The target is a bacterial thioredoxin: MSVSENKNINKDPNLTSKTLTTDLKSNKAINNKKQEKLPKLIDLGADKCIPCKMMKPILEELKASYAGKLDVEIIDVWENPKEGDKYGISIIPTQIFFDPEGKEFYRHEGFMSKEDILNTFKQKGMKLD

The starting antibody Fv, numbered sequentially along each chain: VH: EVQLVESGGGLVQPGGSLRLSCAASGFTYDDYWAHWVRQAPGKGLEWVASIDTDDGDTYYADSVKGRFTISADTSKNTAYLQMNSLRAEDTAVYYCAREDHDYPGFGSMAYWGQGTLVTVSS VL: DIQMTQSPSSLSASVGDRVTITCRASQSTETAAAWYQQKPGKAPKLLIYSNKYLASGVPSRFSGSRSGTDFTLTISSLQPEDFATYYCQQYAINKPDDTTFGQGTKVEIK

Computed backbone of the complex, before any changes:
Amino acid sequence: MSVSENKNINKDPNLTSKTLTTDLKSNKAINNKKQEKLPKLIDLGADKCIPCKMMKPILEELKASYAGKLDVEIIDVWENPKEGDKYGISIIPTQIFFDPEGKEFYRHEGFMSKEDILNTFKQKGMKLD
Amino acid sequence: EVQLVESGGGLVQPGGSLRLSCAASGFTYDDYWAHWVRQAPGKGLEWVASIDTDDGDTYYADSVKGRFTISADTSKNTAYLQMNSLRAEDTAVYYCAREDHDYPGFGSMAYWGQGTLVTVSS
Amino acid sequence: DIQMTQSPSSLSASVGDRVTITCRASQSTETAAAWYQQKPGKAPKLLIYSNKYLASGVPSRFSGSRSGTDFTLTISSLQPEDFATYYCQQYAINKPDDTTFGQGTKVEIK
């Protein structure tokens, strides 16, 4: 989960009293469950950029294979022009690596293989298997 | 070996038209952008137009929008620059250029042709 | 629209000198720079792409860097064959049609 913000997916506009929890009538231990924090990978790129095109299948595979273990976000900076400035990049593709506390610990410019991505997390002490 | 060879330059009167060609060899245009960059005599480089040959999307400098059209014919491995409504200030050497796949990103131009001179004069 | 102001417009230096050429972007945005060398009667030659990466076959005395809106080309020890005009080029990663060249710097050897 999440360096990324959890938006209210449930469409419940009332947040204050955890009013969603009234539907979870079993309010005991399950009300105290916390979302697990996940390491996060952000790839900033664009569909027309050749090494970004090469990254796309890798990122989609990681997103599917490591659901619940790794948060993968793919950002197109041509469709979202301010995202590059927000993350302080000037080269695409760029991969930015976050620990479960949301702290960036590494970034890489250009094409990056699936193996190198996974090893980067492993070398920082994160077991994704 | 990657090579780009421009042709089609020459002398033309103001208001006239020319079509430049950029014949490519050593690669195919189906996975590359083609770019045109010009240089007026004694002046610097000016980007003119680019095309993504994969989907046909085109991009133009403000100075040439509405007058110039970039295109590519992948079956002939050739990019084109159709120049209409030519003006004296369009006088320049016109280069075609291409990026390198080993270099990440959009915009840098690793391969250049020799250039073709366009002179717009009465 | 991003403008690139290249400086100096010309310089003279001796063989062995360290030479620095600067381009300044008008905005602090998602831009990258490339650097080109051009000799009279020849097409430009790519030296540096994406701010700092050396193009294939380019001597290691050439380097590039970025600090904020300033993009720099450095020749660590000028050689006689480095007499040429140098151009920066910016390209914005968030705008496909936003690329411009600097005005050029003519490097003359004393």
């Amino acid at each position: 989960m999440s360096v990324s913000e959890n938006k209210n997916i449930n469409k419940d506009p009332n947040l204050t009293s955890k009013t969603l929890t009234t539907d979870l009538k079993s309010n005991k231990a399950i009300n105290n469950k916390k979302q697990e924090k996940l390491p996060k990978l952000i790839d900033l790129g664009a569909d027309k950029c050749i090494p970004c095109k090469m990254m796309k299948p890798i990122l989609e595979e990681l997103k599917a294979s490591y659901a619940g273990k790794l948060d993968v976000e793919i950002i197109d900076v041509w469709e979202n022009p301010k995202e590059g400035d927000k993350y302080g990049i000037s080269i695409i593709p760029t991969q930015i690596f976050f620990d479960p506390e949301g702290k960036e610990f590494y970034r890489h410019e250009g094409f990056m293989s699936k193996e190198d991505i996974l090893n980067t997390f492993k070398q920082k002490g994160m077991k994704l298997d | 070996e990657v090579q780009l060879v421009e042709s089609g330059g020459g002398l033309v009167q103001p208001g006239g038209s020319l079509r430049l060609s950029c014949a490519a060899s050593g690669f195919t245009y189906d996975d590359y952008w083609a770019h045109w960059v010009r240089q007026a005599p004694g002046k610097g480089l000016e980007w003119v137009a680019s095309i993504d040959t994969d989907d046909g999307d085109t991009y133009y400098a403000d100075s040439v929008k509405g007058r110039f059209t970039i295109s590519a014919d992948t079956s002939k491995n050739t990019a084109y620059l159709q120049m209409n409504s030519l003006r004296a200030e369009d006088t320049a050497v016109y280069y075609c250029a291409r990026e390198d796949h080993d270099y990440p990103g959009f915009g840098s131009m690793a391969y250049w042709g020799q250039g073709t001179l366009v002179t717009v004069s009465s | 629209d991003i403008q690139m102001t290249q400086s100096p417009s010309s310089l003279s230096a001796s063989v062995g000198d360290r030479v620095t050429i600067t381009c300044r972007a008008s905005q602090s945005t998602e831009t990258a720079a490339a650097w080109y060398q051009q000799k009279p009667g020849k097409a430009p030659k790519l030296l540096i792409y994406s701010n700092k990466y050396l193009a294939s076959g380019v001597p290691s005395r050439f380097s590039g860097s970025r600090s904020g809106t300033d993009f720099t080309l450095t020749i660590s020890s000028l050689q006689p064959e480095d007499f040429a005009t140098y151009y920066c080029q910016q390209y914005a990663i968030n705008k496909p049609d936003d690329t411009t060249f600097g005005q050029g710097t003519k490097v003359e050897i004393k």

All structures and binding outcomes described here are computational predictions, and none has been measured.

The first variant changes H:proline 104 to tyrosine and is computed to be neutral, so the starting design remains the parent. (H: and L: mark the binder's heavy and light chains; target residues have no prefix.) In CDR-H3, the proline only grazes target Ile92 and Gly110. The tyrosine rests against Gly110, L:Tyr53 gains contact with Ile91, and H:Tyr32 replaces H:His101 against Ile50. The larger ring seems to redistribute contacts without a net benefit.

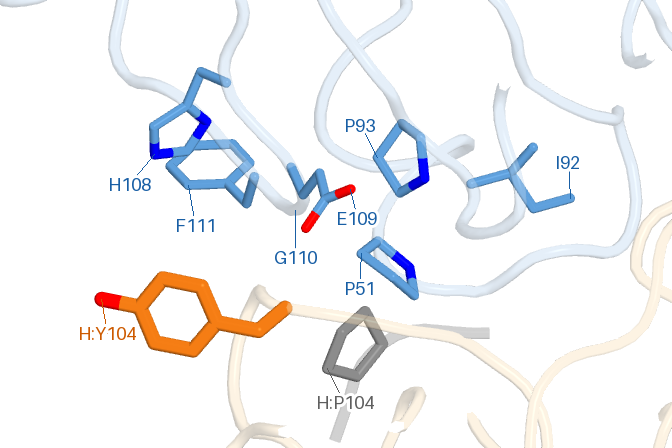
H:proline 104 to tyrosine near target Ile92, Glu109 and Gly110, with the old side chain gray, the new one orange and target residues blue. These views use one predicted model apiece and draw its polar contacts as dashes; the text follows the consensus of the predictions, so the two can differ.

Changing L:serine 50 to valine together with L:isoleucine 93 to lysine is computed to be unfavorable, and both edits are dropped. In the parent, L:Ser50 of CDR-L2 lies against Ile91, while L:Ile93 of CDR-L3 sits among Ile89, Ser90 and Ile92. The variant cannot be placed reliably on the target. Putting a charge among nonpolar side chains is a plausible cost, but the valine may also contribute.

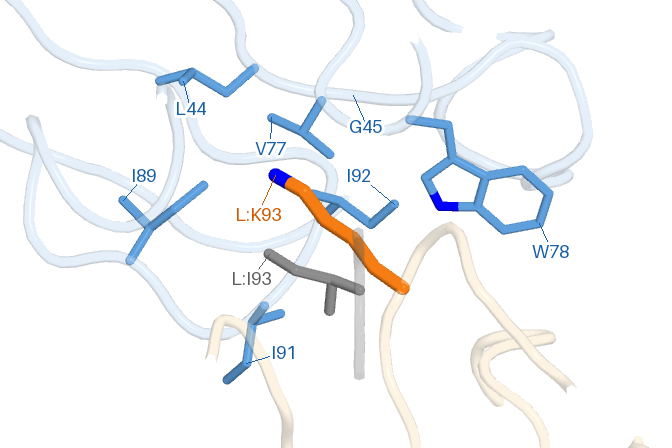
L:isoleucine 93 to lysine, overlaid on the parent's pose near target Trp78, Ile89 and Ile92.

The edit of L:serine 28 to threonine makes no appreciable computed difference, and the parent stands. Neither residue keeps a steady contact with the target from this CDR-L1 position, so the added methyl group apparently has nothing to engage.

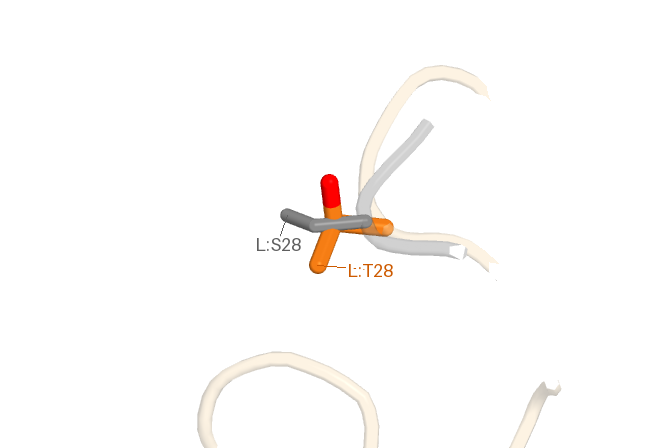
L:serine 28 to threonine, with no target residue near enough to draw.

Also in CDR-L1, L:threonine 31 to serine is computed to be favorable, and this variant becomes the parent. Both residues merely brush Ser90. The new contacts arise in the heavy chain: H:Trp33 meets Ile50, H:Asp52 forms a salt bridge with Lys53, and H:Phe106 meets Cys49. Removing the methyl group may let the whole Fv settle differently, though the local contacts do not explain how.

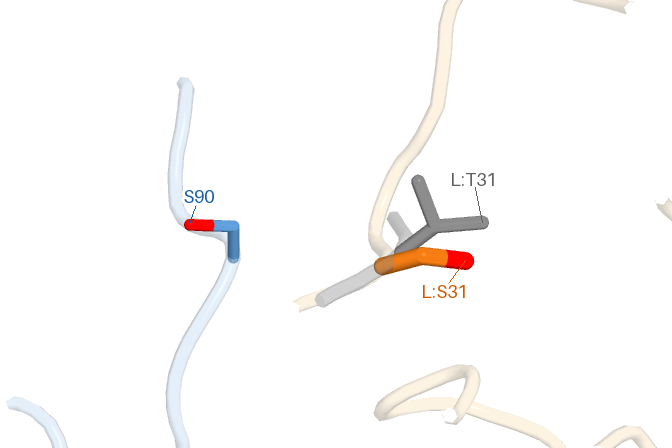
L:threonine 31 to serine beside target Ser90.

Pairing H:proline 104 to tryptophan with L:serine 31 to isoleucine is computed to be strongly unfavorable, and the pair is discarded. The parent's proline skims Ile91, Glu109 and Gly110, and its serine skims Ser90. Both replacements add bulk at lightly touching positions, but no dependable binding geometry emerges, so contacts cannot show whether one edit or the combination is responsible.

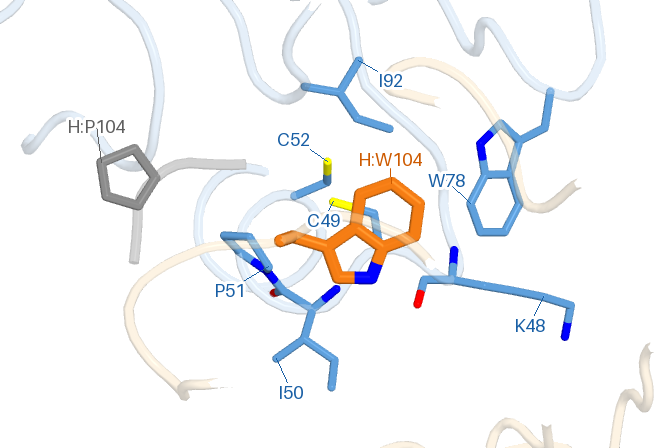
H:proline 104 to tryptophan, overlaid on the parent's pose with target Cys49, Ile50, Pro51 and Trp78.

Within CDR-H3, H:tyrosine 103 to aspartate plus H:glycine 105 to serine is computed to be unfavorable, leaving the parent in place. The aspartate loses the tyrosine's light touch on Pro51. The glycine's backbone hydrogen bond to the Ile92 backbone gives way to glancing contacts with Pro51, Ile91 and Ile92, and H:Phe106 leaves Ile50. Either a new charge near nonpolar surface or the loss of glycine's flexibility could unsettle this loop.

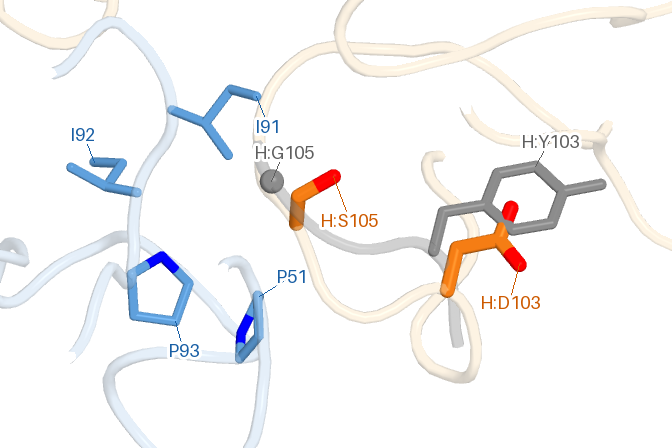
H:tyrosine 103 to aspartate and H:glycine 105 to serine near target Pro51, Ile91, Ile92 and Pro93.

In CDR-H2, H:aspartate 52 to tyrosine is computed to be neutral and is not adopted. The aspartate forms salt bridges with Lys48 and Lys53, whereas the tyrosine lies against Lys48 and Ile50 and hydrogen-bonds to Lys53. Meanwhile H:Trp33 and H:Phe106 lose Ile50. Lysine offers both a charged tip and a hydrocarbon stem, and the two ways of engaging it appear to balance here.

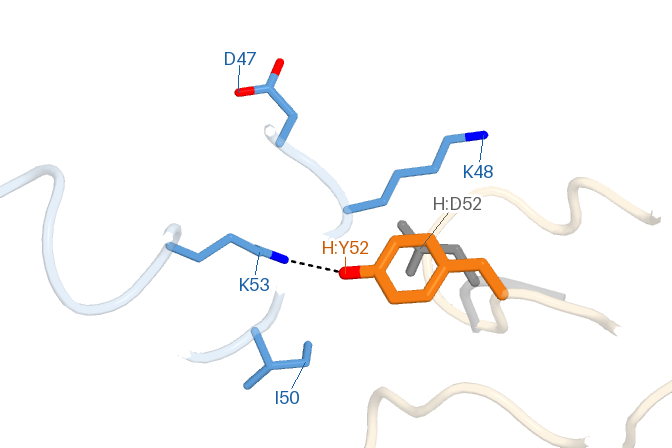
H:aspartate 52 to tyrosine among target Asp47, Lys48, Ile50 and Lys53.

The computed outcome of H:proline 104 to leucine with L:threonine 29 to lysine is unfavorable, so neither is kept. Leucine presses more closely on Glu109 and Gly110 than proline does, and L:Tyr53 gains Ile91, but H:Phe106 loses Ile50. The CDR-L1 position has no lasting target contact as threonine or lysine. The cost may come from a shifted CDR-H3 or from an indirect effect of the lysine on its own loop.

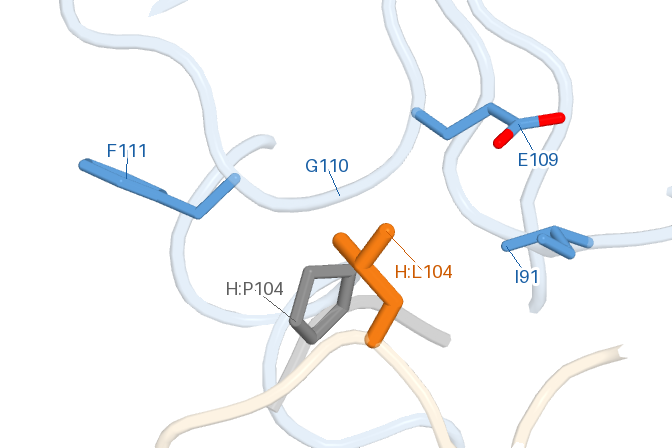
H:proline 104 to leucine near target Ile91, Glu109, Gly110 and Phe111.

Combining H:aspartate 52 to tyrosine with H:proline 104 to tryptophan is computed to be favorable, and both edits pass into the parent. The tyrosine again engages Lys48, Ile50 and Lys53, while the tryptophan, like the proline, only skims Ile91, Glu109 and Gly110. H:Asp31 gains a salt bridge to Lys53 and H:Tyr59 a hydrogen bond to Lys48, although other packing around Lys48 and Ile50 is lost. Since the tyrosine alone is neutral, the tryptophan seems to help indirectly. Its poor showing alongside L:Ile31 suggests that the benefit depends on context.

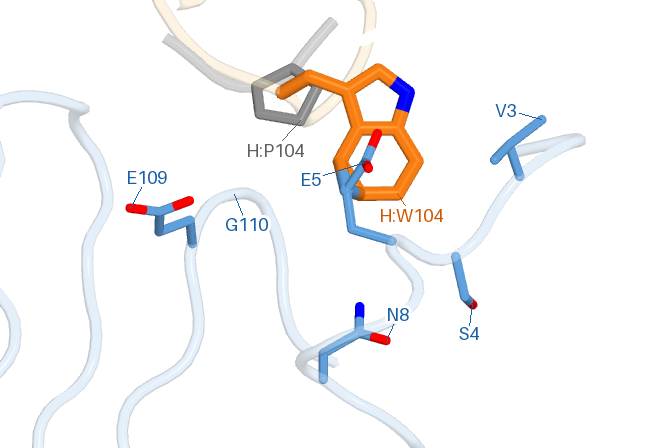
H:proline 104 to tryptophan near target Ser4, Glu109 and Gly110, with the earlier binder overlaid on the new pose.

A variant carrying L:asparagine 51 to glycine and L:asparagine 94 to leucine is computed to be unfavorable and is set aside. In CDR-L3, the leucine keeps the asparagine's contact with Val77 and adds Gly84 and Ile89. In CDR-L2, the glycine gives up a faint contact with Ser90. L:Lys52 gains a salt bridge to Glu109, but L:Glu30 loses its hydrogen bond to the Asp85 backbone. Lost polar contact or a looser CDR-L2 may outweigh the added packing.

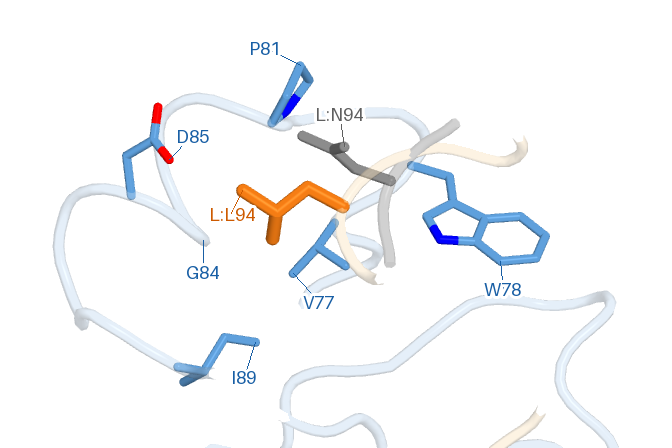
L:asparagine 94 to leucine near target Val77, Pro81, Gly84 and Ile89.

On its own, H:tryptophan 104 to arginine is computed to be favorable and gives the new parent. The arginine remains peripheral, brushing Ser4, Ile91 and Gly110. Elsewhere, L:Lys52 pairs with Glu109 and H:Asp57 regains its packing against Lys48, while H:Tyr59 loses its bond to that lysine. A flexible, charged side chain may suit this loosely contacting position better than a large ring, but the arginine makes no salt bridge of its own to the target.

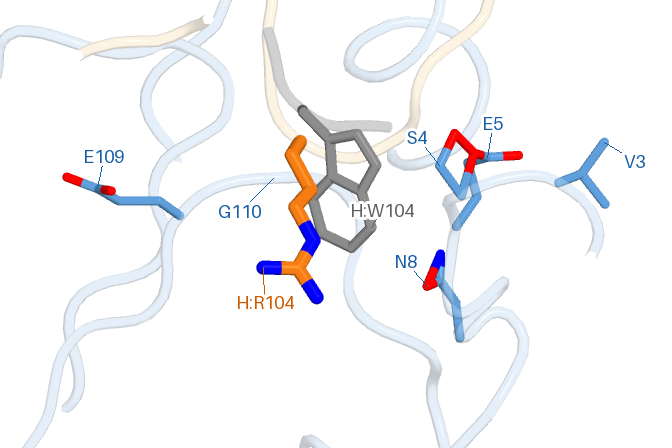
H:tryptophan 104 to arginine near target Ser4, Glu5, Glu109 and Gly110.

Changing L:glutamate 30 to leucine leaves computed binding about the same, and the parent is retained. The glutamate lies against Gly84 and Asp85, bringing like charges close together. Leucine removes that pairing but keeps only the Gly84 contact, while L:Asn94 gains Trp78. Relieving the repulsion is apparently not enough by itself.

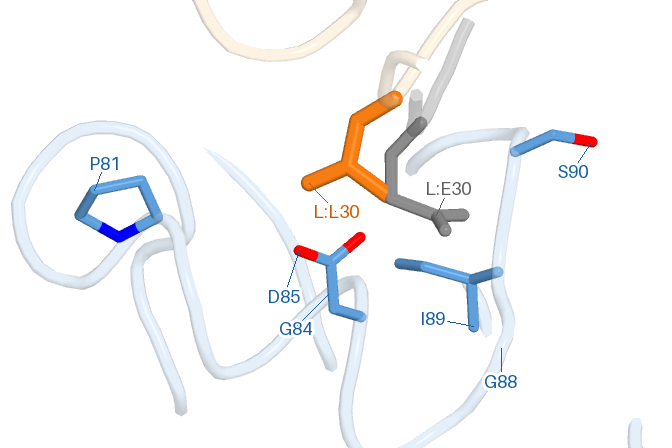
L:glutamate 30 to leucine near target Pro81, Gly84 and Asp85.

Together, H:arginine 104 to tryptophan and H:phenylalanine 106 to tyrosine are computed to be strongly unfavorable and are not carried forward. The phenylalanine rests on Cys49 and Trp78, with its backbone hydrogen-bonded to that of Ile92. The tyrosine lies against Trp78 and Ile92 but loses both Cys49 and the bond, while the tryptophan just reaches Ile91 and Glu109. Undoing the arginine edit probably explains part of the loss, and its size suggests that the added hydroxyl also fits poorly.

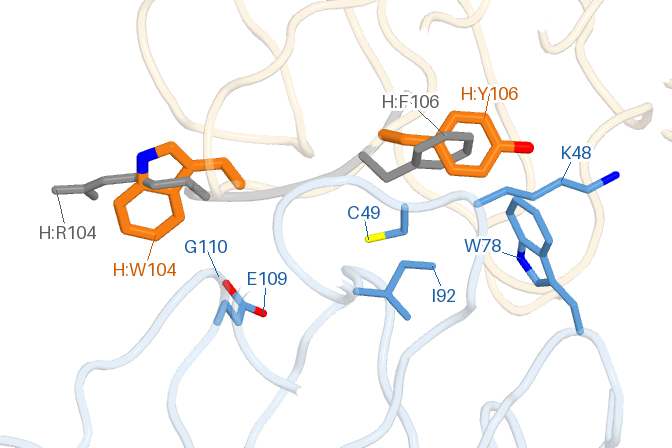
H:arginine 104 to tryptophan and H:phenylalanine 106 to tyrosine with target Cys49, Trp78, Ile92 and Glu109.

Made alone, H:glycine 105 to serine is computed to be unfavorable, so the glycine stays. Both residues lightly touch Pro51, Ile91 and Ile92, but their neighbors rearrange. H:Tyr103 loses its packing against Met54 and Phe111 and its backbone hydrogen bond to Phe111. H:Arg104 takes over the Phe111 contacts without recovering Met54. Glycine probably permits a loop shape that seats H:Tyr103, consistent with the earlier variant containing this serine.

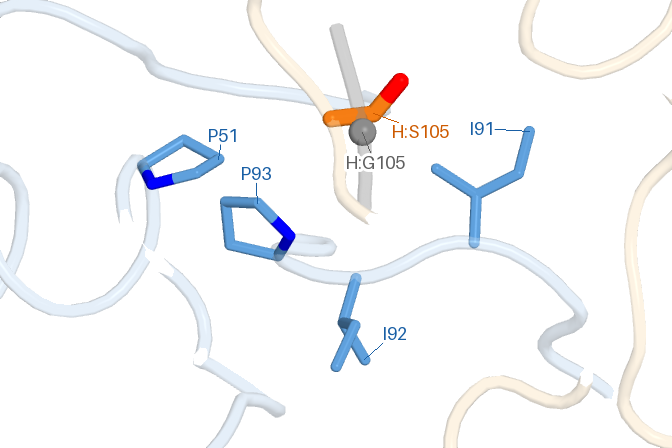
H:glycine 105 to serine near target Pro51, Ile91, Ile92 and Pro93.

In CDR-L1, L:glutamate 30 to leucine with L:alanine 32 to serine is computed to be favorable, and the variant becomes the parent. The leucine covers Gly84 and Asp85 without a like charge. Where the alanine only grazes Ser90 and Ile91, the serine hydrogen-bonds to the Ser90 backbone. Because the leucine alone is neutral on the same parent, the small hydroxyl side chain is the likely source of the gain, perhaps with the leucine's help.

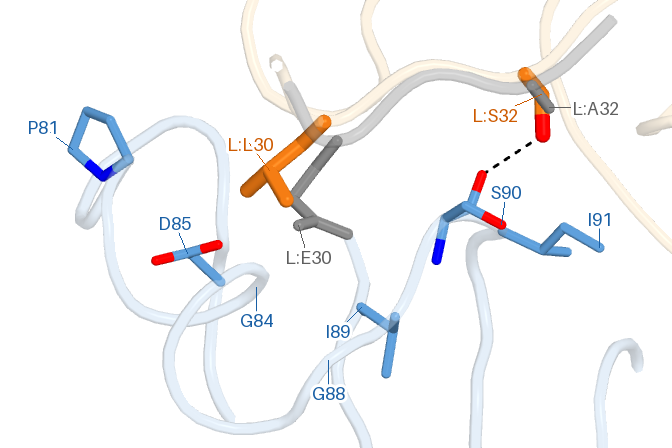
L:glutamate 30 to leucine and L:alanine 32 to serine near target Gly84, Asp85, Ser90 and Ile91.

The single edit of L:serine 31 to isoleucine is computed to be neutral, and the serine is kept. Either residue makes only marginal contact with Ser90. L:Leu30 gains Pro81 and L:Asn94 gains Trp78, while H:Asp57 loses its packing against Lys48. Bulk is tolerated here in this parent, so the earlier loss with H:Trp104 probably reflects that combination or its surroundings.

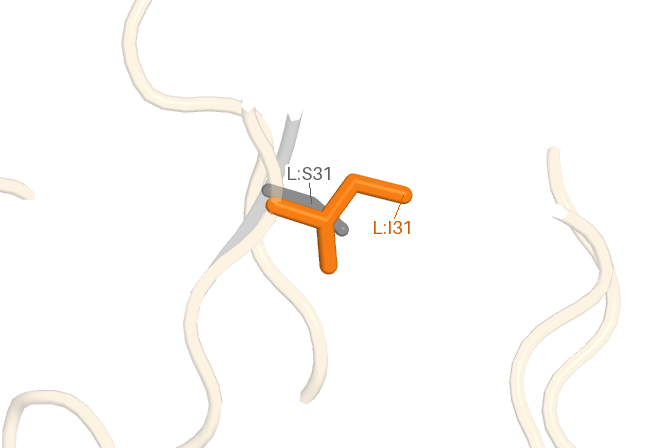
L:serine 31 to isoleucine, with no target residue within drawing range.

For L:isoleucine 93 to asparagine with L:proline 96 to arginine, the computed outcome is strongly unfavorable, and the parent is unchanged. The asparagine preserves the backbone hydrogen bond to Trp78 and the contact with Ile92, and adds a bond to the Ser90 backbone, but it abandons Ile89 and Ile91. The arginine still touches Trp78 but lacks proline's rigidity. Lost nonpolar packing would agree with the earlier L:Lys93 variant, although neither variant isolates that position.

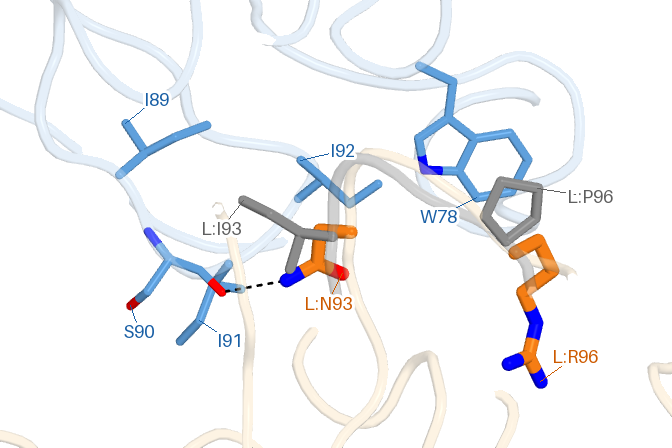
L:isoleucine 93 to asparagine and L:proline 96 to arginine near target Trp78 and Ile89 through Ile92.

The best design overall carries H:Tyr52, H:Arg104, L:Leu30, L:Ser31 and L:Ser32. Its binding is computed to be far more favorable than that of the starting design, and its interface is predicted with moderate confidence.

Its sequence: VH: EVQLVESGGGLVQPGGSLRLSCAASGFTYDDYWAHWVRQAPGKGLEWVASIYTDDGDTYYADSVKGRFTISADTSKNTAYLQMNSLRAEDTAVYYCAREDHDYRGFGSMAYWGQGTLVTVSS VL: DIQMTQSPSSLSASVGDRVTITCRASQSTLSSAAWYQQKPGKAPKLLIYSNKYLASGVPSRFSGSRSGTDFTLTISSLQPEDFATYYCQQYAINKPDDTTFGQGTKVEIK

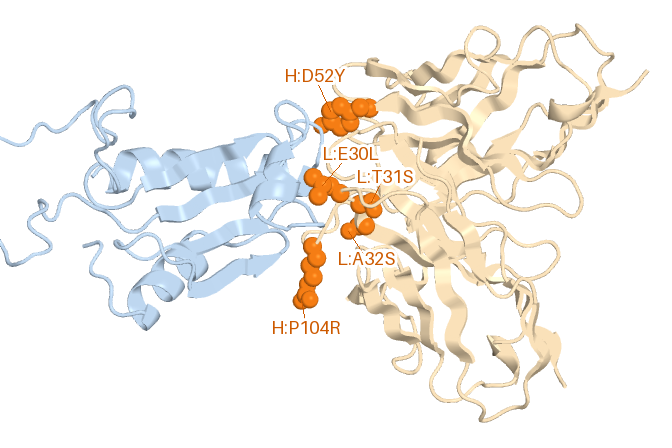
The final complex, with the target pale blue, the binder pale orange and side chains that differ from the start as orange spheres.

The predictions favor a binder that covers the target's nonpolar center with aromatic and aliphatic side chains. H:Phe106 meets Cys49, Trp78 and Ile92, H:Trp33 and L:Pro96 also lie against Trp78, and L:Ile93 spans Ile89 through Ile92. H:Tyr103 covers Met54 and Phe111, apparently helped by H:Gly105.

Around that center they favor matched polar groups. H:Asp31, H:Asp54, H:Asp55 and H:Asp57 join H:Tyr52 around Lys48 and Lys53, while L:Lys52 and L:Tyr53 engage Glu109. L:Ser32 supplies a hydrogen bond to the Ser90 backbone, with uncharged L:Leu30 facing Asp85. H:Arg104 and L:Ser31 make little direct contact, and preferences at those positions depend on context.

The predictions disfavor serine in place of H:Gly105. Less certainly, because the edits come in pairs, they also disfavor polar or charged replacements for L:Ile93 and a hydroxyl on H:Phe106. Added contact at the rim is not reliably favorable, especially when established packing or backbone hydrogen bonds are lost with it.